Scientist: What surface does our antibody Fv cover on this BolA-like protein from Pseudomonadota?

The target is: MSHTPTLERISQALEPIFPIELRFTDYTRPEAGRAPAAGSLYHLFVISRRFEGLPKIDRHRIVYEYLKPFIGHGIHNINMTLLAPSESRH

The starting design is: VH: EVQLVQSGAEVKKPGESLKISCKGSGYTFTDYYIGWVRQMPGKGLEWMGIIDPDNSYTRYSPSFQGQVTISADKSITTAYLQWSSLKASDTAMYYCARSQPGNPGLFSHWGQGTLVTVSS VL: DIVMTQTPLSSPVTLGQPASISCRSSQSLLLFPGSNLLYWLQQRPGQPPRLLIYEGSNRASGVPDRFSGSGAGTDFTLKISRVEAEDVGVYYCMQTRRLPLTFGGGTKVEIK

Predicted structure:
Amino acid sequence: MSHTPTLERISQALEPIFPIELRFTDYTRPEAGRAPAAGSLYHLFVISRRFEGLPKIDRHRIVYEYLKPFIGHGIHNINMTLLAPSESRH
Amino acid sequence: EVQLVQSGAEVKKPGESLKISCKGSGYTFTDYYIGWVRQMPGKGLEWMGIIDPDNSYTRYSPSFQGQVTISADKSITTAYLQWSSLKASDTAMYYCARSQPGNPGLFSHWGQGTLVTVSS
Amino acid sequence: DIVMTQTPLSSPVTLGQPASISCRSSQSLLLFPGSNLLYWLQQRPGQPPRLLIYEGSNRASGVPDRFSGSGAGTDFTLKISRVEAEDVGVYYCMQTRRLPLTFGGGTKVEIK
């Protein structure tokens, strides 16, 4: 299984939650002034109906399990913004 | 009461087009996904694809990509399955099913089915 | 694609006796402990499918308690503790861990 976290691979892994919107940003480039000491830094933004009615800890757990092949193998640090559609229309 | 009512049985010839419908009632149509499932005569179930009726975002099984079109008209709470050119091998029962947003594969409510017969 | 394999293909059962249906997946269906993305459907003769069990072991609304689901990972079982005449039909497992969604080939339960 590939561990390189590309937008394509992240999108494939998250297909089962049927994302309305998905953005995956790589902040590991040296020119950004701060690279993580031990690896990569990413930000993931997802809007999905899967998150409706769930507290943030449960949303994080769900996404973490879908992305588990990458965690510790290409994603060392990841910040997640995980929204239900009702939260993005305010 | 949640209901999915499908259009009636169809008898068609190869090469003809067809659009069958699945009308949802008793719930907010745009809050749930609609999936389509094929059952060939005497055979098992095959997932064809799923649509989010709120934005028409659609996912197809690879076996059906390019073979059918899944669409929805939220103004009349109806989902559609459409062929541009039917084949005899399209003879089957077709089911629509409502999928829970929090669990997209949880098909808790099913339509009664539409029998499509394609023969020359 | 995740391949779903059901056994047996046919299960003739005496009324009042138990039936057991196996479903094996080619990949783990586990999302997290206690959450396996495995579903059981019942299709009675001439009827649409009906949801019986969701997420491996949870009975859907209106499903009698003689139906139970168990298993985890790649091996799952549907049990009917005492088969009744109305239980005749074909039972399918289905997974939602990955797209495309895939079904098992079905197990026909019939009265002998």
């Amino acid at each position: 299984m590939s561990h390189t976290p590309t937008l394509e691979r992240i999108s494939q892994a998250l297909e089962p939650i049927f994302p309305i919107e998905l953005r995956f940003t790589d902040y590991t480039r040296p020119e950004a002034g701060r690279a993580p000491a031990a690896g990569s830094l990413y930000h993931l933004f997802v809007i999905s109906r899967r998150f409706e009615g769930l507290p943030k800890i449960d949303r994080h757990r769900i996404v973490y399990e879908y992305l588990k092949p990458f965690i510790g193998h290409g994603i060392h640090n990841i910040n997640m913004t995980l929204l239900a559609p009702s939260e993005s229309r305010h | 009461e949640v209901q999915l009512v499908q259009s009636g049985a169809e008898v068609k010839k190869p090469g003809e087009s067809l659009k069958i419908s699945c009308k949802g009632s008793g719930y907010t149509f745009t809050d749930y996904y609609i999936g389509w499932v094929r059952q060939m005569p005497g055979k098992g179930l095959e997932w064809m694809g799923i649509i989010d009726p709120d934005n028409s975002y659609t996912r197809y099984s690879p076996s059906f990509q390019g073979q059918v079109t899944i669409s929805a008209d939220k103004s009349i709470t109806t989902a559609y399955l459409q062929w541009s050119s039917l084949k005899a091998s399209d003879t089957a029962m077709y089911y629509c099913a409502r999928s829970q947003p929090g669990n997209p594969g949880l098909f808790s409510h099913w339509g009664q089915g539409t029998l499509v017969t394609v023969s020359s | 694609d995740i391949v779903m394999t059901q056994t047996p293909l046919s299960s003739p059962v005496t009324l009042g006796q138990p039936a057991s249906i196996s479903c094996r997946s080619s990949q783990s269906l586990l999302l997290f402990p206690g959450s396996n993305l495995l579903y059981w459907l019942q299709q009675r003769p001439g009827q649409p499918p009906r949801l019986l069990i969701y997420e491996g072991s949870n009975r859907a609304s209106g499903v009698p308690d003689r139906f139970s689901g168990s298993g985890a990972g790649t091996d799952f079982t549907l049990k009917i503790s005492r088969v009744e005449a109305e239980d005749v039909g074909v039972y399918y497992c289905m997974q939602t861990r990955r797209l495309p969604l895939t079904f098992g080939g079905g197990t026909k339960v019939e009265i002998k």

Colleague: It covers a patch of helices and loops where the target's Phe18, Ile62 and Tyr66 lie among charged residues, including Glu15, Arg49, Arg50, Arg61 and Glu65. Binder residues carry HC or LC, for heavy or light chain, and are numbered sequentially along each chain; unprefixed residues are the target's. The HC loops gather around Phe18 and Arg49, while the LC loops mainly cover the helix bearing Ile62 and Tyr66. Every structure here is modelled, and every binding outcome is predicted from it rather than measured.

Scientist: Each variant is compared with the best design so far, the reference. What does HC tyrosine 33 to tryptophan do?

Colleague: Predicted affinity decreases. HC Tyr33, in CDR-H1, rests against Phe18 and Arg49. The variant cannot be placed reliably, so it is only an inference that the larger ring crowds this spot.

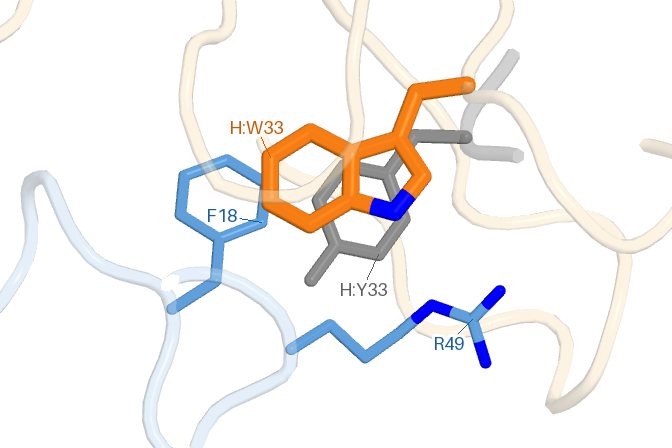
HC tyrosine 33 to tryptophan is shown beside Phe18 and Arg49, with the old side chain gray, the new one orange and target residues blue. Here and below, any dashes link polar atoms that lie close in one sampled model; the text counts only contacts that most of the models share.

Scientist: And LC phenylalanine 32 to tyrosine?

Colleague: Predicted binding is about the same, so the reference stays. LC Phe32, in CDR-L1, lies against Arg61, Ile62 and Glu65. The added hydroxyl brings no evident benefit, and its position is uncertain.

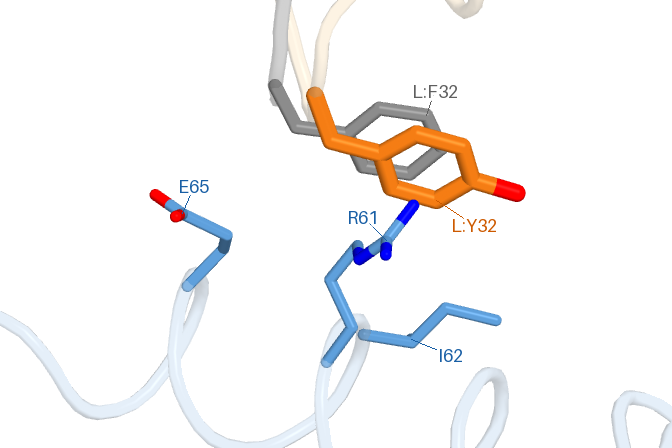
LC phenylalanine 32 to tyrosine appears with the target's Arg61, Ile62 and Glu65.

Scientist: What about LC phenylalanine 32 to isoleucine?

Colleague: That is computed to be neutral and is not kept. Isoleucine retains Arg61 and Ile62 and trades Glu65 for Asp58. Nearby, LC Leu31 reaches Ile62, and LC Arg97 gains a salt bridge to Glu65 and a backbone hydrogen bond with Tyr66. However, HC Asp54 loses its salt bridge to Arg49, so gains and losses may cancel.

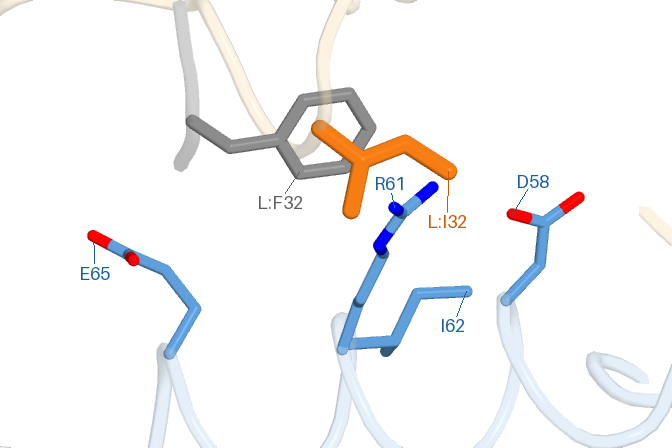
LC phenylalanine 32 to isoleucine is drawn with the target's Asp58, Arg61, Ile62 and Glu65.

Scientist: Suppose we pair LC leucine 37 to isoleucine with LC arginine 97 to isoleucine?

Colleague: The pair is expected to hurt. LC Leu37 in CDR-L1 only grazes Tyr66, whereas LC Arg97 in CDR-L3 lies against it. A short, branched isoleucine may lack arginine's reach, but there is no dependable structure, and neither change can be blamed alone.

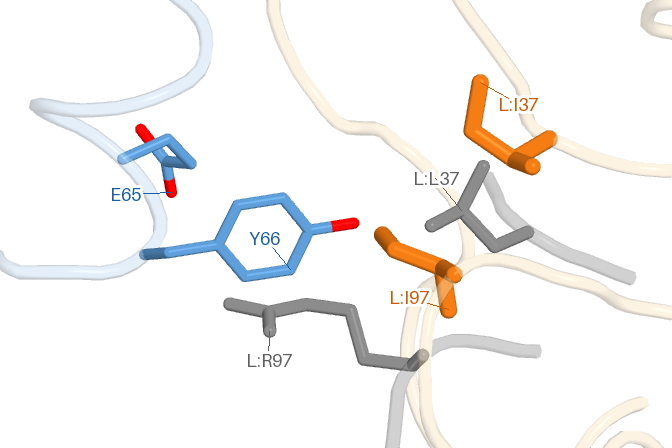
LC arginine 97 to isoleucine and LC leucine 37 to isoleucine appear near the target's Glu65 and Tyr66.

Scientist: How about HC tyrosine 33 to leucine with HC glycine 102 to proline?

Colleague: This variant is predicted to bind more tightly and becomes the reference. HC Leu33 keeps Phe18 but lets go of Arg49. In CDR-H3, the glycine's backbone hydrogen bond with Arg50 gives way to light proline contacts with Arg49, Arg50 and Glu52. HC Pro101 leaves Arg49, while HC Pro104 settles against Arg50 and LC Leu31 against Ile62. Proline may stiffen the loop in a useful shape, though either change could be responsible.

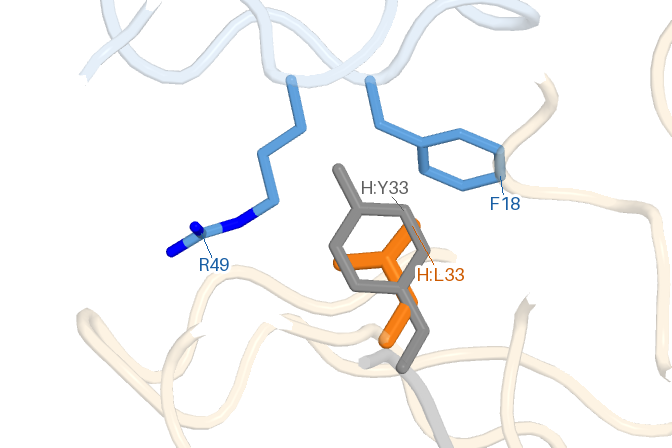
HC tyrosine 33 to leucine is shown with the target's Phe18 and Arg49.

Scientist: On that background, what comes of LC phenylalanine 32 to tyrosine?

Colleague: Predicted affinity again holds steady, and phenylalanine stays. Both rings meet Arg61 and Ile62, and the hydroxyl finds no new partner.

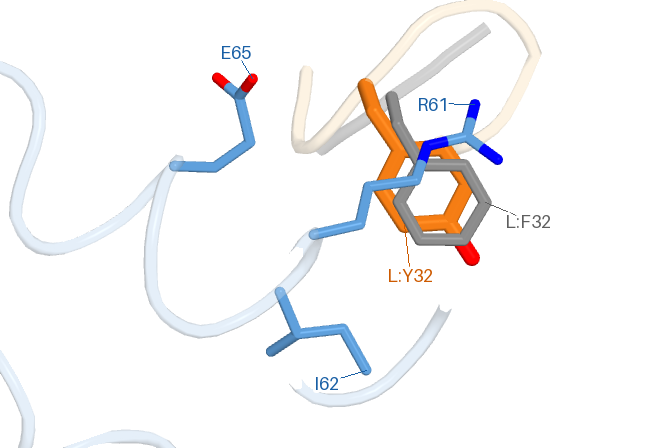
LC phenylalanine 32 to tyrosine is seen beside the target's Arg61, Ile62 and Glu65.

Scientist: And LC arginine 97 to tyrosine?

Colleague: Predicted affinity increases, and the change is carried forward. Where arginine simply leans on Tyr66, LC Tyr97 lies against both Glu65 and Tyr66, hydrogen-bonds to Glu65 and makes a backbone hydrogen bond with Tyr66. A broad ring with a polar tip seems well suited to this adjoining acid and aromatic.

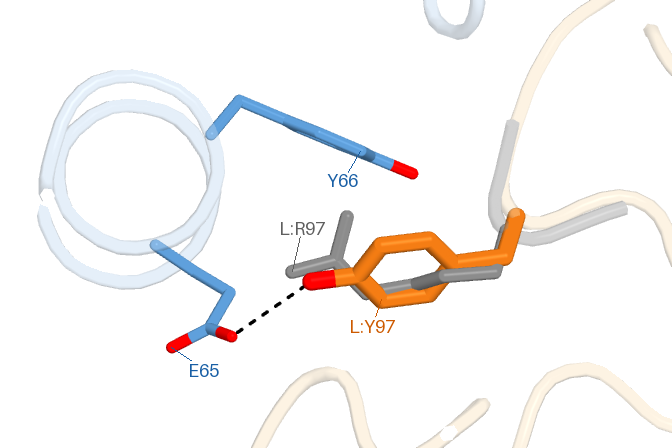
LC arginine 97 to tyrosine is drawn with the target's Glu65 and Tyr66.

Scientist: What happens with LC leucine 31 to arginine?

Colleague: It is computed to be strongly unfavorable. LC Leu31, in CDR-L1, nestles against Ile62, Glu65 and Tyr66. The variant has no trustworthy placement, but a long, charged side chain probably suits this largely nonpolar spot poorly, despite the nearby glutamate.

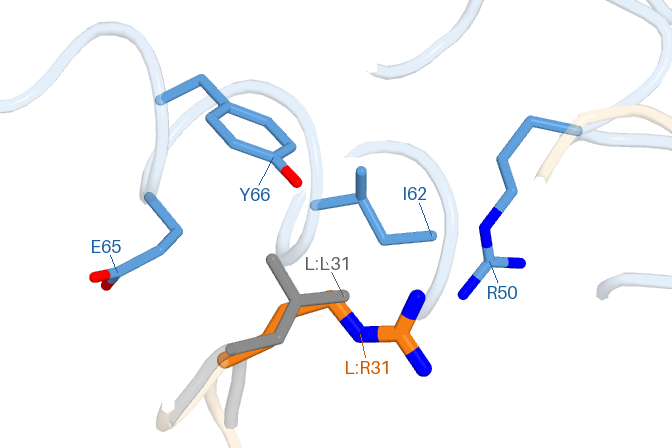
LC leucine 31 to arginine is laid onto the earlier design's pose, with the target's Arg50, Ile62, Glu65 and Tyr66.

Scientist: Take HC arginine 59 to threonine together with LC phenylalanine 32 to arginine. What then?

Colleague: That variant is predicted to bind far more weakly. In the reference, HC Arg59 of CDR-H2 flanks Phe18, and LC Phe32 covers Arg61 and Ile62. Threonine may be too short for Phe18, and the new arginine may repel Arg61. The new contacts are uncertain, and the two effects cannot be separated.

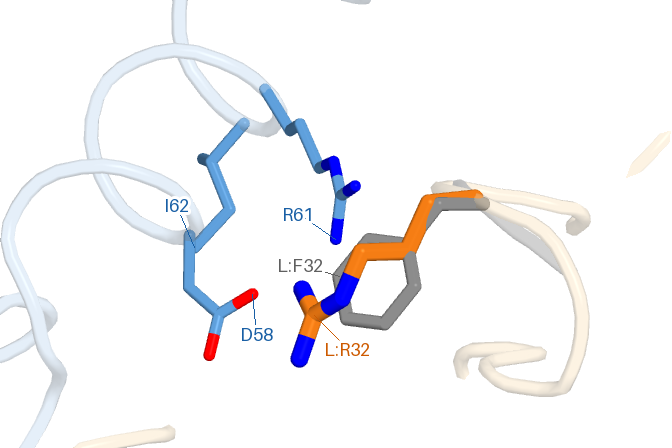
LC phenylalanine 32 to arginine appears with the target's Asp58, Arg61 and Ile62.

Scientist: How does HC proline 104 to asparagine fare?

Colleague: It is expected to make little difference, and proline stays. HC Pro104, in CDR-H3, touches Phe18 and Arg50, while asparagine makes no lasting contact. The contacts do not explain why that loss is tolerated.

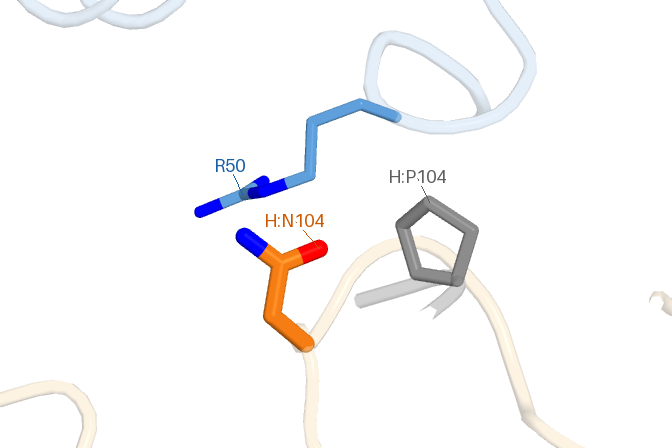
HC proline 104 to asparagine is shown near the target's Arg50, with the old binder laid onto the new pose.

Scientist: And HC proline 102 to glutamate?

Colleague: Predicted affinity decreases. Glutamate makes a backbone hydrogen bond with Arg50, where proline only brushes Arg49, Arg50 and Glu52. Proline's value may therefore lie in shaping the loop, or the added negative charge may sit badly near Glu52.

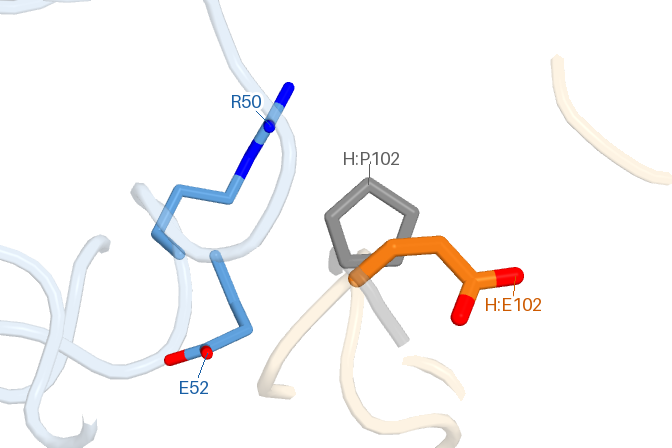
HC proline 102 to glutamate is drawn with the target's Arg50 and Glu52.

Scientist: What of LC threonine 96 to glycine?

Colleague: It is expected to hurt a great deal. LC Thr96, in CDR-L3, only skims Pro16 and Tyr66, which hardly accounts for such a drop, and the variant's placement is unclear. Flexible glycine may loosen the loop that presents LC Tyr97.

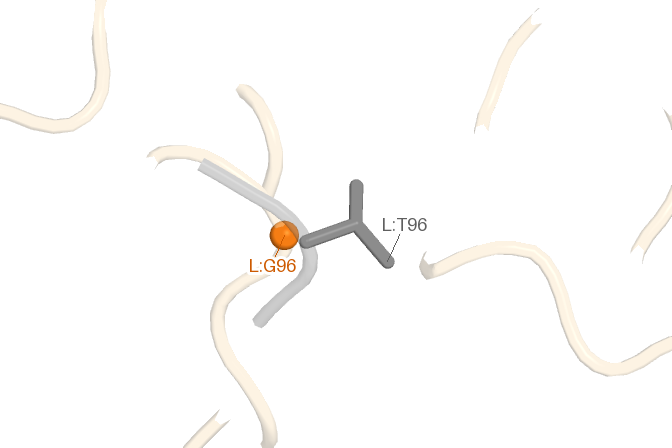
LC threonine 96 to glycine is shown with no target residue close enough to draw.

Scientist: What does LC phenylalanine 32 to leucine give?

Colleague: The change is computed to be favorable and joins the reference. LC Leu32 keeps Arg61 and Ile62 and adds Asp58, perhaps fitting the helix better than the flat ring. Isoleucine reaches the same residues without a gain on the starting background, so exact shape or context seems to matter.

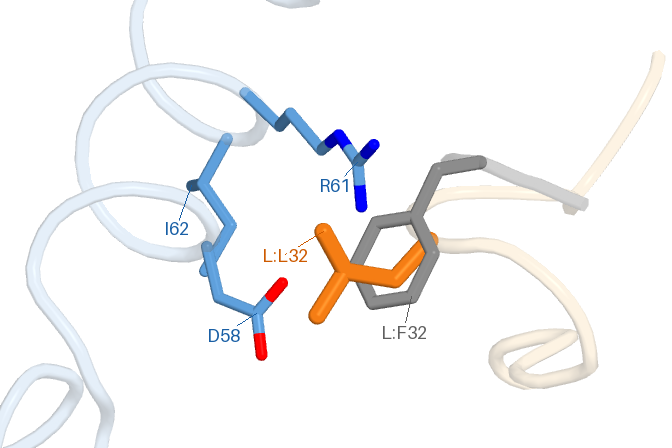
LC phenylalanine 32 to leucine appears beside the target's Asp58, Arg61 and Ile62.

Scientist: And from there, LC leucine 32 to tyrosine?

Colleague: Predicted binding is essentially unchanged, so leucine remains. Tyrosine likewise meets Asp58, Arg61 and Ile62. Since it also ties with phenylalanine on earlier backgrounds, leucine's advantage is no general rule against rings.

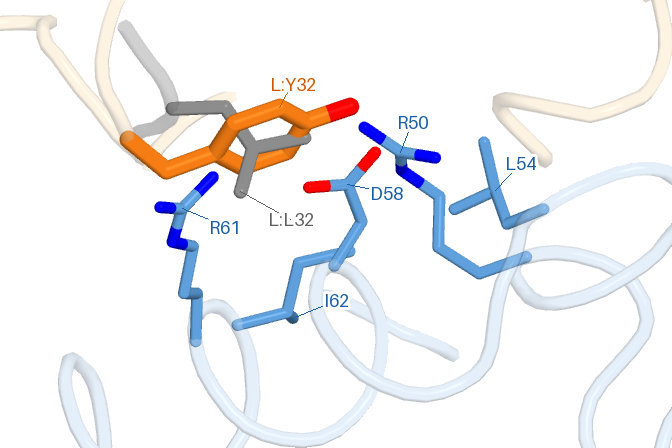
LC leucine 32 to tyrosine is seen with the target's Arg50, Leu54, Asp58, Arg61 and Ile62.

Scientist: How about HC aspartate 54 to phenylalanine?

Colleague: That is expected to help, and it enters the reference. In CDR-H2, HC Asp54 by now has only a glancing contact with Arg49, its salt-bridge partner in the starting design. HC Phe54 instead rests on Ile20, apparently exchanging an underused charge for a hydrophobic contact.

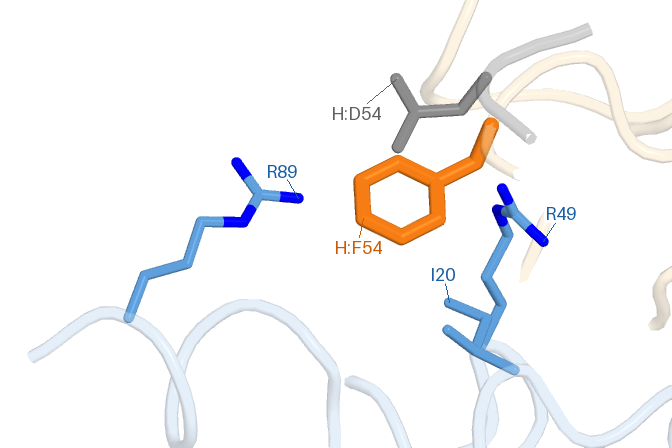
HC aspartate 54 to phenylalanine is drawn with the target's Ile20, Arg49 and Arg89.

Scientist: What follows from HC aspartate 31 to arginine plus HC proline 102 to glycine?

Colleague: Predicted affinity decreases sharply. HC Asp31, in CDR-H1, has a backbone hydrogen bond with Arg49 and a salt bridge to Arg89, while HC Pro102 lightly touches Arg49, Arg50 and Glu52. Neither replacement holds a contact, and the binder shifts on the target. Repulsion between arginines, a looser CDR-H3, or both could be the cause.

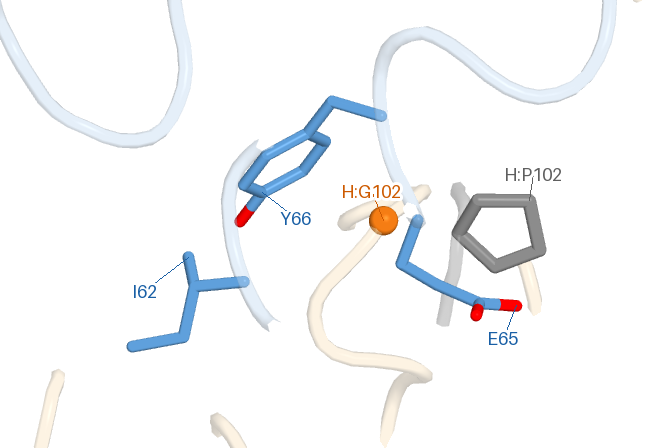
HC proline 102 to glycine is shown with the target's Ile62, Glu65 and Tyr66, the old binder laid onto the new pose.

Scientist: And HC leucine 33 to threonine with LC leucine 31 to phenylalanine?

Colleague: Much weaker binding is predicted. HC Thr33 loses Phe18 and scarcely reaches Arg49. LC Phe31 keeps Ile62 but exchanges Glu65 and Tyr66 for Arg50, and LC Tyr97 loses its hydrogen bond to Glu65. A new hydrogen bond from HC Asn103 to Arg50 and a contact between LC Arg98 and Tyr66 apparently fail to compensate. Both sites are disturbed, so the blame cannot be divided.

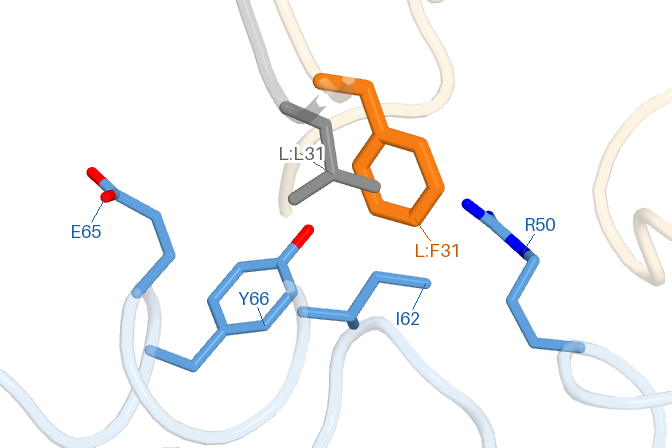
LC leucine 31 to phenylalanine appears with the target's Arg50, Ile62, Glu65 and Tyr66.

Scientist: What about LC threonine 96 to glycine with LC tyrosine 97 to phenylalanine?

Colleague: Together they are computed to be unfavorable. Neither residue at LC position 96 holds a target contact here. LC Phe97 keeps the packing against Glu65 and Tyr66 and the backbone bond, but without a hydroxyl loses the hydrogen bond to Glu65. Elsewhere, HC Arg59 gains a salt bridge to Glu15, HC Pro104 trades Arg50 for Pro16, and HC Asp31 loses its backbone bond with Arg49. The glycine alone is predicted to hurt on an earlier reference, so the hydroxyl's worth remains unsettled.

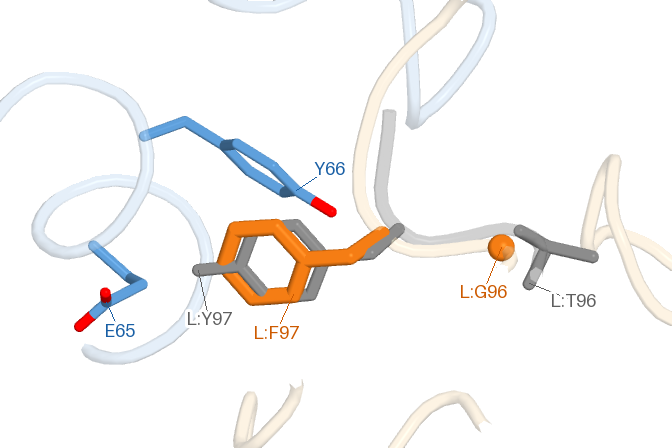
LC tyrosine 97 to phenylalanine and LC threonine 96 to glycine are drawn with the target's Glu65 and Tyr66.

Scientist: Which design comes out best overall?

Colleague: The one carrying HC Leu33, HC Phe54, HC Pro102, LC Leu32 and LC Tyr97. It is predicted to bind far more tightly than the start, and its interface is modelled with confidence.

Its sequence is: VH: EVQLVQSGAEVKKPGESLKISCKGSGYTFTDYLIGWVRQMPGKGLEWMGIIDPFNSYTRYSPSFQGQVTISADKSITTAYLQWSSLKASDTAMYYCARSQPPNPGLFSHWGQGTLVTVSS VL: DIVMTQTPLSSPVTLGQPASISCRSSQSLLLLPGSNLLYWLQQRPGQPPRLLIYEGSNRASGVPDRFSGSGAGTDFTLKISRVEAEDVGVYYCMQTYRLPLTFGGGTKVEIK

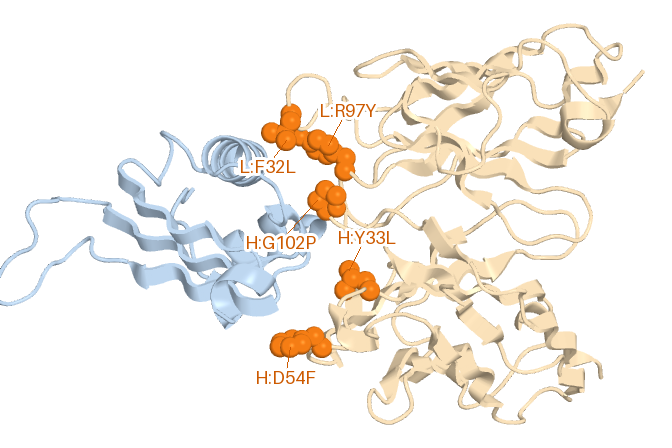
The whole final complex shows the target in pale blue, the binder in pale orange and side chains that differ from the start as orange spheres.

Scientist: So what does this target want from a binder?

Colleague: The predictions favor nonpolar cover around Phe18, supplied by HC Leu33, HC Ile50, HC Pro104 and LC Leu99 alongside the long side chain of HC Arg59, with HC Phe54 extending it to Ile20. The target's arginines take polar partners: HC Asp52 pairs with Arg49, HC Asp31 pairs with Arg89, and HC Thr30 and HC Asp31 make backbone bonds with Arg49.

On the helix bearing Ile62, they favor leucine at LC position 31 and tyrosine at LC position 97, against Glu65 and Tyr66. LC position 32 is more forgiving among sizeable uncharged side chains, with leucine and tyrosine comparable. They also favor keeping HC Pro102 and LC Thr96, probably for loop shape, since both make little contact.

They disfavor arginine at LC position 31, tryptophan at HC position 33, glutamate at HC position 102 and glycine at LC position 96. Arginine facing the target's own arginines, at HC position 31 or LC position 32, also looks risky, though that evidence comes only from paired changes.